User: The target is a gamma-L-glutamyl-butirosin B gamma-glutamyl cyclotransferase from Bacillota: MTKKIFVYGSLMEDLFNHEKYLKGKVISRKYARTKGELYHLTKCGYPAMIEGTDYICGELIEVCDYENTLKELDAMEHFFGEGNPNNEYNRKIIKVQLLDNGKEELANAYIYNAKDMLELKQNNPYIKNGDWRSFLEKKKLQIKALA

The starting nanobody, numbered sequentially rather than by an antibody scheme, is: QVQLVESGGGLVQAGDSLRLSCAASGRGIGNSTFAWFRQAPGKEREFVAAIIWFADVTYYADSVRGRFTISKDNAKNTVNLRMNSLKSEDTAIYYCAATPYTDVDLIRPRDSYNYWGQGTQVTVSS

Structure prediction before any mutation:
Amino acid sequence: MTKKIFVYGSLMEDLFNHEKYLKGKVISRKYARTKGELYHLTKCGYPAMIEGTDYICGELIEVCDYENTLKELDAMEHFFGEGNPNNEYNRKIIKVQLLDNGKEELANAYIYNAKDMLELKQNNPYIKNGDWRSFLEKKKLQIKALA
Amino acid sequence: QVQLVESGGGLVQAGDSLRLSCAASGRGIGNSTFAWFRQAPGKEREFVAAIIWFADVTYYADSVRGRFTISKDNAKNTVNLRMNSLKSEDTAIYYCAATPYTDVDLIRPRDSYNYWGQGTQVTVSS
Repeated sequence: MTKKIFVYGSLMEDLFNHEKYLKGKVISRKYARTKGELYHLTKCGYPAMIEGTDYICGELIEVCDYENTLKELDAMEHFFGEGNPNNEYNRKIIKVQLLDNGKEELANAYIYNAKDMLELKQNNPYIKNGDWRSFLEKKKLQIKALA
Repeated sequence: QVQLVESGGGLVQAGDSLRLSCAASGRGIGNSTFAWFRQAPGKEREFVAAIIWFADVTYYADSVRGRFTISKDNAKNTVNLRMNSLKSEDTAIYYCAATPYTDVDLIRPRDSYNYWGQGTQVTVSS
């Protein structure tokens, strides 16, 4: 069973939730990608991965104290258990590909539980290259230019 | 969801400095705009200062520009307001607020903010 986590949003290195939930806990970190579609949830300020055929960039991490860390991440992601209709994100085992050597690995990841797929796609920017970090950097530059 | 808790208010004399802190928790904080608002007795809640967390871009009301500084602390997950050269008209309840919006037109209006702290009292005596 995998003890690795694929992170593609605020838990990535140097992003906000990394400091609170993962600082000092990461044993290894590698750049990876997985198949899916990535949206920025404008009203929430964080990303949503759904199933799809494009690529999403992220980090494959191994953490110390895996079971307790996963419990904390489940709470933060509002994953209350498999099959719970109130889940904001569903934790699933997915296949990811390491960018450095092309190897595939299994990892836990948090998949957005879209209650209205049409509303998701109509009201939120699609991130074409699957790279939420670069999306944020572009937004940061735009904000600074207007300031 | 974002939760906000203010601290650091108190009674000071005009000309003094005071530092307010807002402890932030929850998802989306790093892509949120945080602001301080204040409400004097008998007045509406008014904008004081804001910071767009991930961009480190700040905005100030004209009445506080040059005297107040908003900043963030990534390690503590706090948004801070350093208030220098305090005046009696700065007396108010100060509220920390958050919104996921980063558009310039959405930074100052109170209605753009959907998460609020309980407030901390600042009283500036002559």

Where does it sit?

Model: Its CDR1 lies against target F16, G45 and Y46, with binder R27 reaching target M76, E77, H78 and E88. CDR2 rests on the target helix carrying K139, K140, I143 and K144, while CDR3 meets that helix and the target's K43 loop. Every structure here is computed, and every effect on binding is a prediction model's judgment, with nothing measured.

User: What does R27L+I29A do in CDR1?

Model: It comes out behind in the prediction, with no reliable placement on the target. Leucine cannot reproduce R27's hydrogen bonds or its salt bridge to target E88, and alanine shortens the side chain resting on target F16. Either mutation could be responsible.

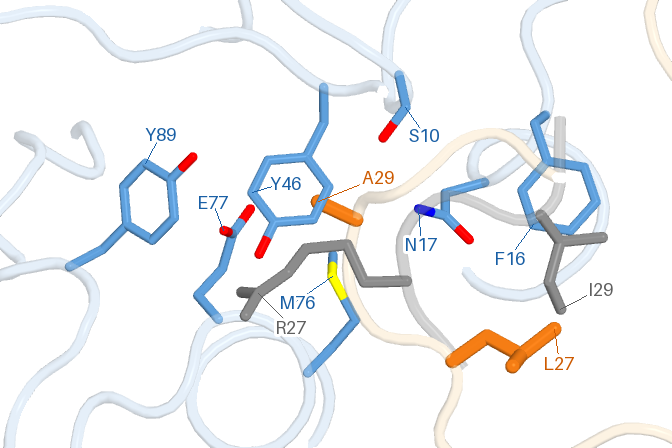
R27L+I29A near target F16, Y46 and E77, with old side chains gray, new ones orange and target residues blue. Here and below, any dashes link polar atoms that lie close in one sampled model; the description keeps to bonds found in a majority of the models.

User: And R27I alone?

Model: This candidate is less likely to bind, by the model, and its pose is also uncertain. Arginine hydrogen-bonds to target Y46, H78 and the backbone of M76 and E77, so this patch probably needs a long, polar side chain.

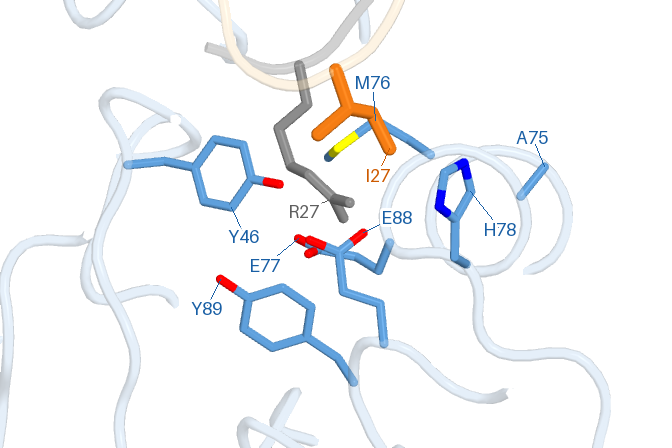
R27I near target Y46, M76 and E88.

User: What about I29V?

Model: The prediction is essentially unchanged, so the parent sequence stays. Valine only grazes target F16, and some CDR3 contact with target K43 and C44 disappears, apparently at little cost.

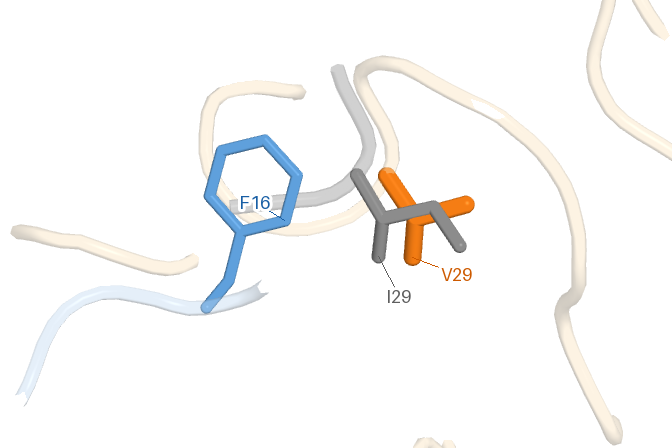
I29V beside target F16.

User: How does G28V+N31R fare?

Model: It falls behind in the prediction and lacks a dependable pose. Binder G28 skims target C44 and Y46, while N31 hydrogen-bonds to the backbone of target G45. Larger side chains may crowd this area, though the two effects cannot be separated.

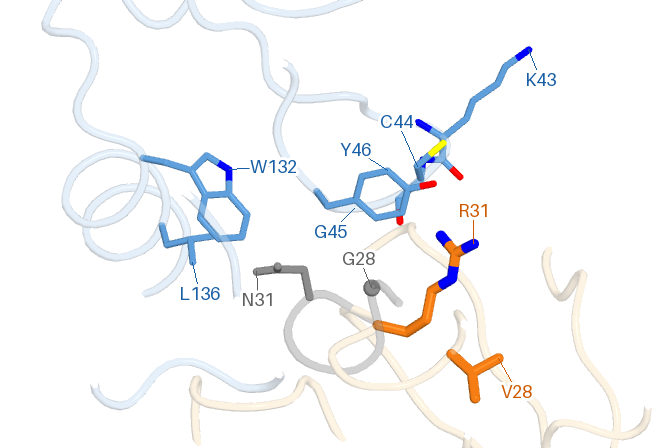
G28V+N31R laid onto the earlier design's pose, near target C44, G45 and W132.

User: What about Y59F+Y101L, in CDR2 and CDR3?

Model: The pair comes out ahead in the prediction and becomes the parent sequence. Without the hydroxyl, binder F59 sits more fully against target A147, a nonpolar match. L101 gives up tyrosine's contact with target K43 and finds no lasting replacement. Neither mutation can be credited alone.

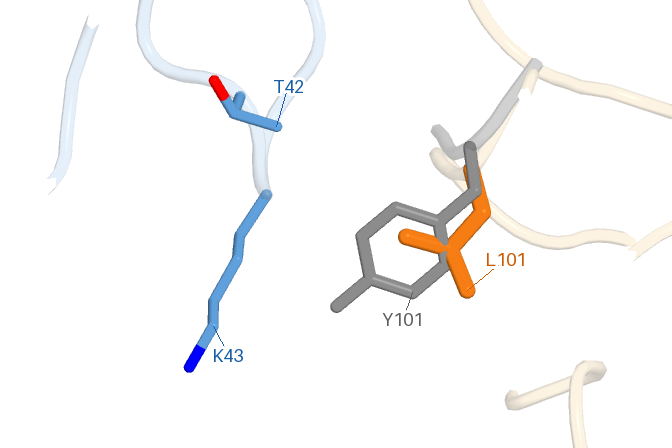
Y101L near target T42 and K43.

User: What happens with R27Y+G28T?

Model: Binding becomes far less likely, by the model, and no trustworthy pose emerges. Tyrosine lacks the charge for R27's salt bridges, here to target E77 and E88. Threonine also adds bulk near target C44 and Y46, so both may contribute.

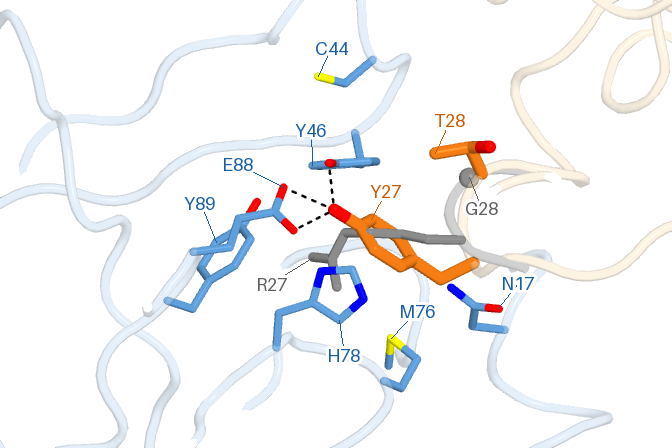
R27Y+G28T near target C44, Y46 and E88.

User: And N31G?

Model: It comes out level in the prediction and is not kept. Glycine loses asparagine's hydrogen bond to target G45 and its contact with target W132, merely brushing F16 and G45. Asparagine seems to add little overall.

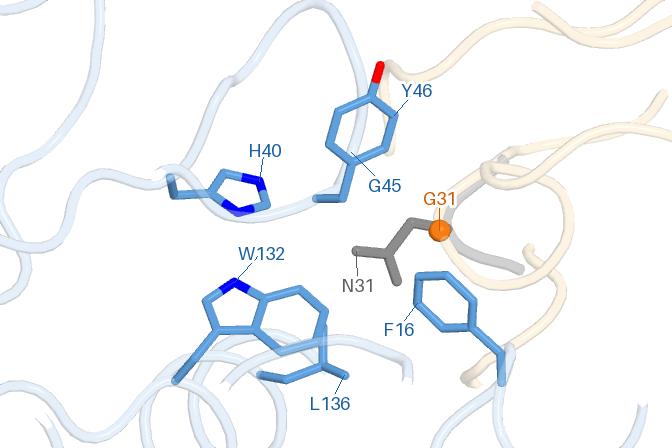
N31G near target F16, G45 and W132.

User: What does G28A+N31T give?

Model: It is far more likely to bind, by the model, and is the new parent sequence. Binder T31 keeps the hydrogen bond to target G45 and adds contact with target F16 and L136, plausibly because threonine offers both a hydroxyl and a methyl. A28 touches the target only lightly, and R27's backbone gains a hydrogen bond to target N17. The gain belongs to the pair.

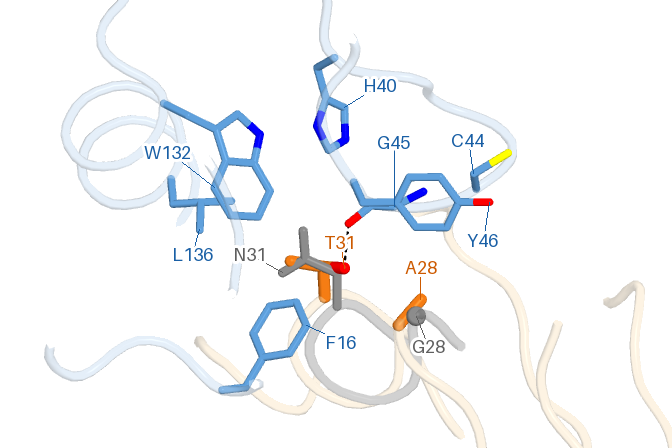
G28A+N31T near target F16, G45 and L136.

User: How about T31G+F54Y?

Model: This candidate lands far behind in the prediction. Glycine loses the hydrogen bond to target G45 and most nearby packing. In CDR2, Y54 trades contact with target K139 for L136. The loss at 31 looks costly, but tyrosine may share the blame.

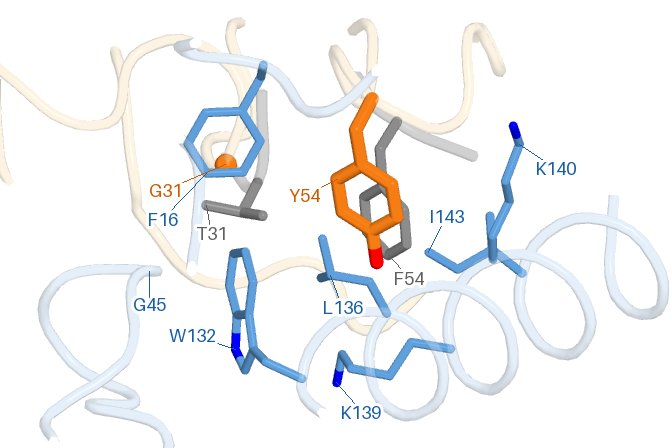
T31G+F54Y near target F16, G45, L136 and K139.

User: And F54L?

Model: The model rates it more likely to bind, and it is carried forward. Leucine stays against target K139 and K140 and exchanges I143 for L136. Binder A55 now reaches target K144, and T102 reaches K139 and I143. The smaller side chain may let both loops settle against the helix.

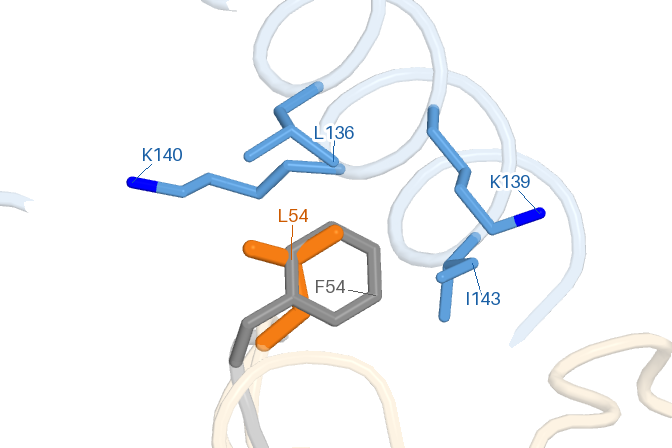
F54L beside target L136, K139, K140 and I143.

User: What comes of L54Y+P100T?

Model: The prediction puts it far behind. Binder T100 adds hydrogen bonds to the backbone of target T42 and K43, but Y54 loses target L136, and other contacts with the helix drop away. Aromatic bulk or the loss of proline's rigidity could outweigh the new bonds.

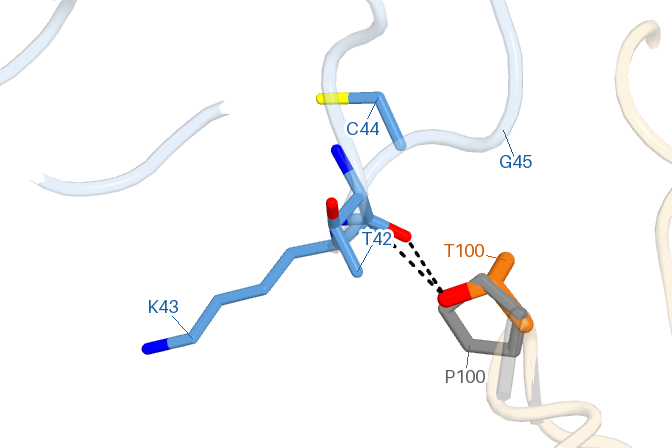
P100T near target T42, K43, C44 and G45.

User: What about A55V?

Model: By the model, it is much less likely to bind. Valine keeps alanine's contacts with target I143 and K144 and adds K140, while binder T102 loses target K139. That hardly explains so large a drop, though a branched side chain may fit poorly this close to the helix.

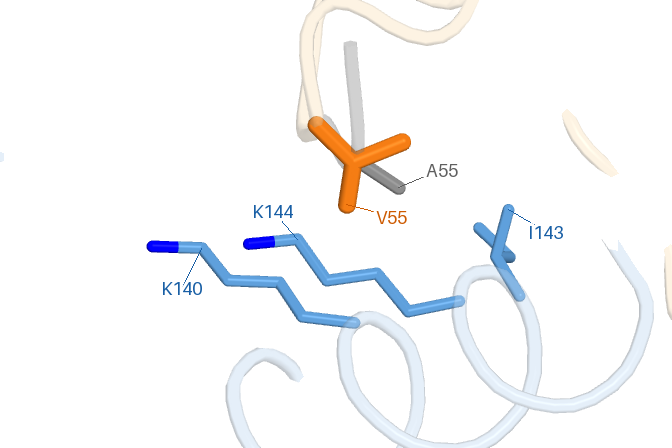
A55V beside target K140, I143 and K144.

User: How does R27H compare?

Model: It trails the parent sequence in the prediction. Histidine still lies against target Y46 and M76, but loses the hydrogen bonds to both and the salt bridge to target E88. Being shorter and mostly uncharged, it probably cannot do arginine's job.

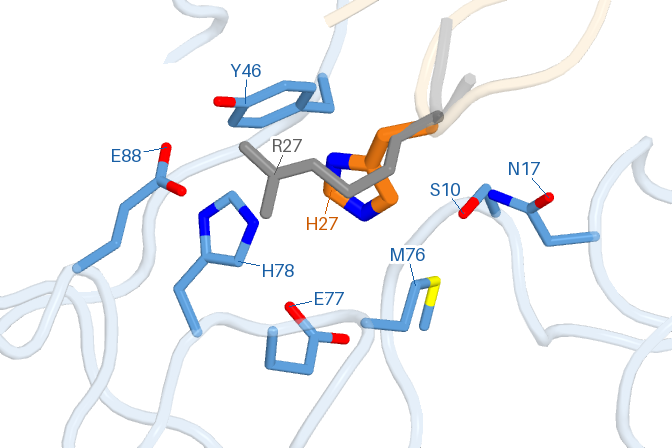
R27H near target Y46, M76 and E88.

User: And G26S, at the start of CDR1?

Model: It comes out ahead in the prediction and joins the parent sequence. Serine, like glycine, only skims target N17, although binder I29 gains contact with target F16. Direct contacts explain little; serine may steady the loop.

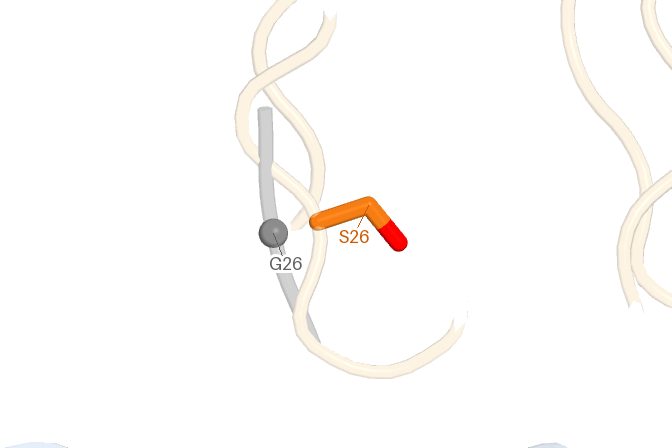
G26S, with no target residue close enough to be drawn.

User: What does A28H+L54F do?

Model: It is far less likely to bind, by the model. Binder position 28 shifts from target G45 to Y46, and position 54 from target L136 to I143, while A55, V57 and T102 lose some helix contact. This candidate alone cannot show which mutation matters more.

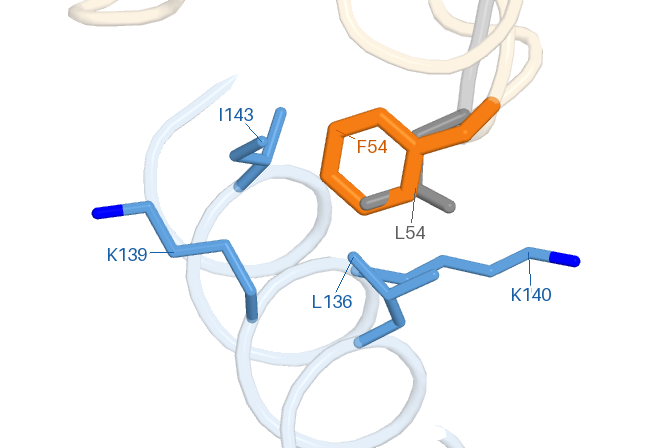
L54F beside target L136, K139, K140 and I143.

User: What about T31G alone?

Model: It ends up far behind in the prediction. The hydrogen bond to target G45 and the contact with target F16 vanish, and binder A28 slips off G45. Since replacing asparagine with glycine makes little difference in an earlier parent sequence, threonine's value probably lies in combining that bond with a snug fit.

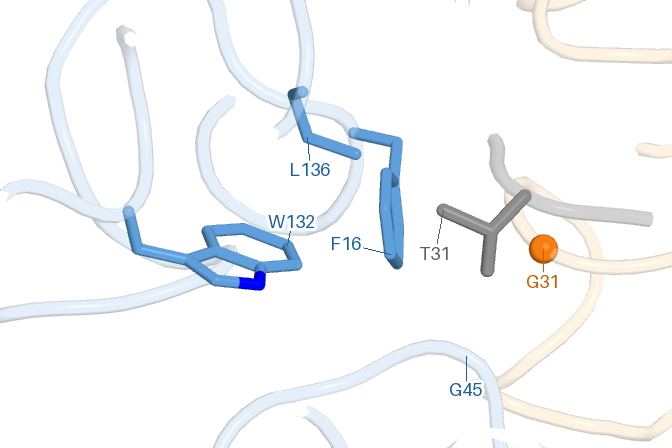
T31G near target F16, G45, W132 and L136.

User: And A28H alone?

Model: The model finds it much less likely to bind. Histidine touches target C44 and Y46 as well as the G45 that alanine meets, so wider contact is no guarantee of a better fit. The ring is probably too large for this spot.

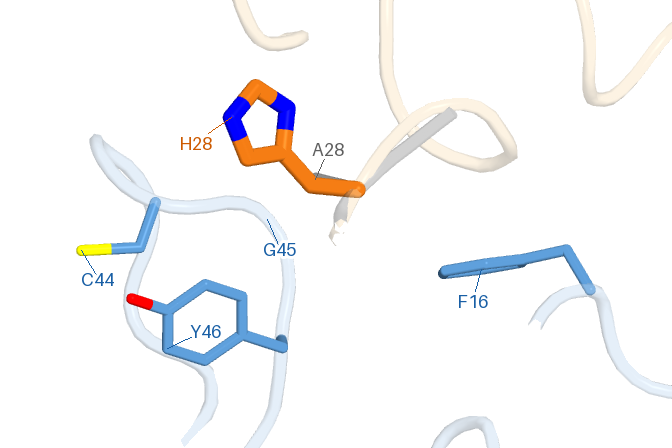
A28H near target C44, G45 and Y46.

User: And L54F alone?

Model: It comes out behind in the prediction. Phenylalanine again swaps target L136 for I143, while binder A55 loses target K144 and T102 loses I143. This mirrors F54L and supports the idea that leucine leaves its neighbors room.

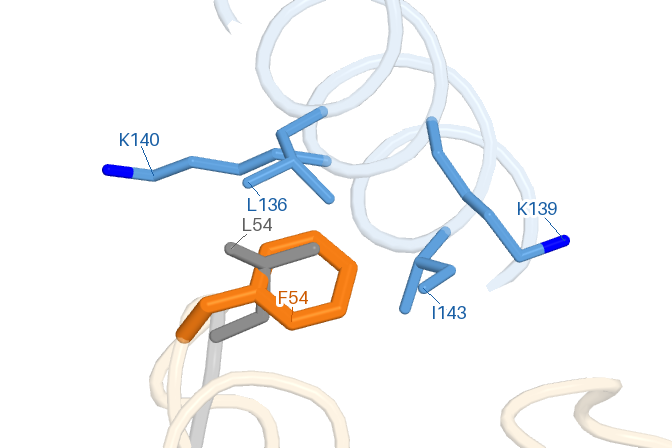
L54F near target L136, K139, K140 and I143.

User: Which design is best overall, and what does this target want?

Model: The best carries G26S+G28A+N31T+F54L+Y59F+Y101L. By the model, it is far more likely to bind than the start, with a confidently predicted interface: QVQLVESGGGLVQAGDSLRLSCAASSRAIGTSTFAWFRQAPGKEREFVAAIIWLADVTFYADSVRGRFTISKDNAKNTVNLRMNSLKSEDTAIYYCAATPLTDVDLIRPRDSYNYWGQGTQVTVSS

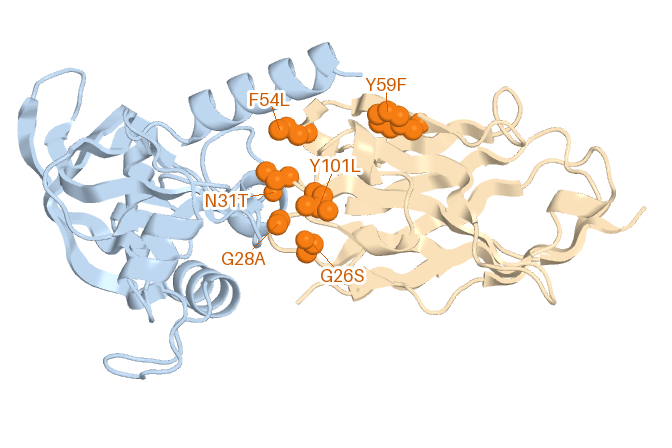
The final complex, target pale blue and binder pale orange, with side chains that differ from the start as orange spheres.

In CDR1, the predictions favor arginine at 27, whose reach and charge suit target Y46, the M76 backbone and E88. They favor a small residue at 28 and threonine at 31, against target G45 and F16. Serine beats glycine at 26, and 29 accepts isoleucine or valine.

Along the target helix, they favor compact nonpolar side chains: leucine at 54 against target L136 and the hydrocarbon stems of K139 and K140, and alanine at 55. Binder I52, V57, T102 and V104 also line this helix but are never varied, while F59 and L101 are supported only as a pair.

The predictions argue against replacing R27, removing the side chain of T31, and adding bulk at 28, 54 or 55, even when it brings new contacts.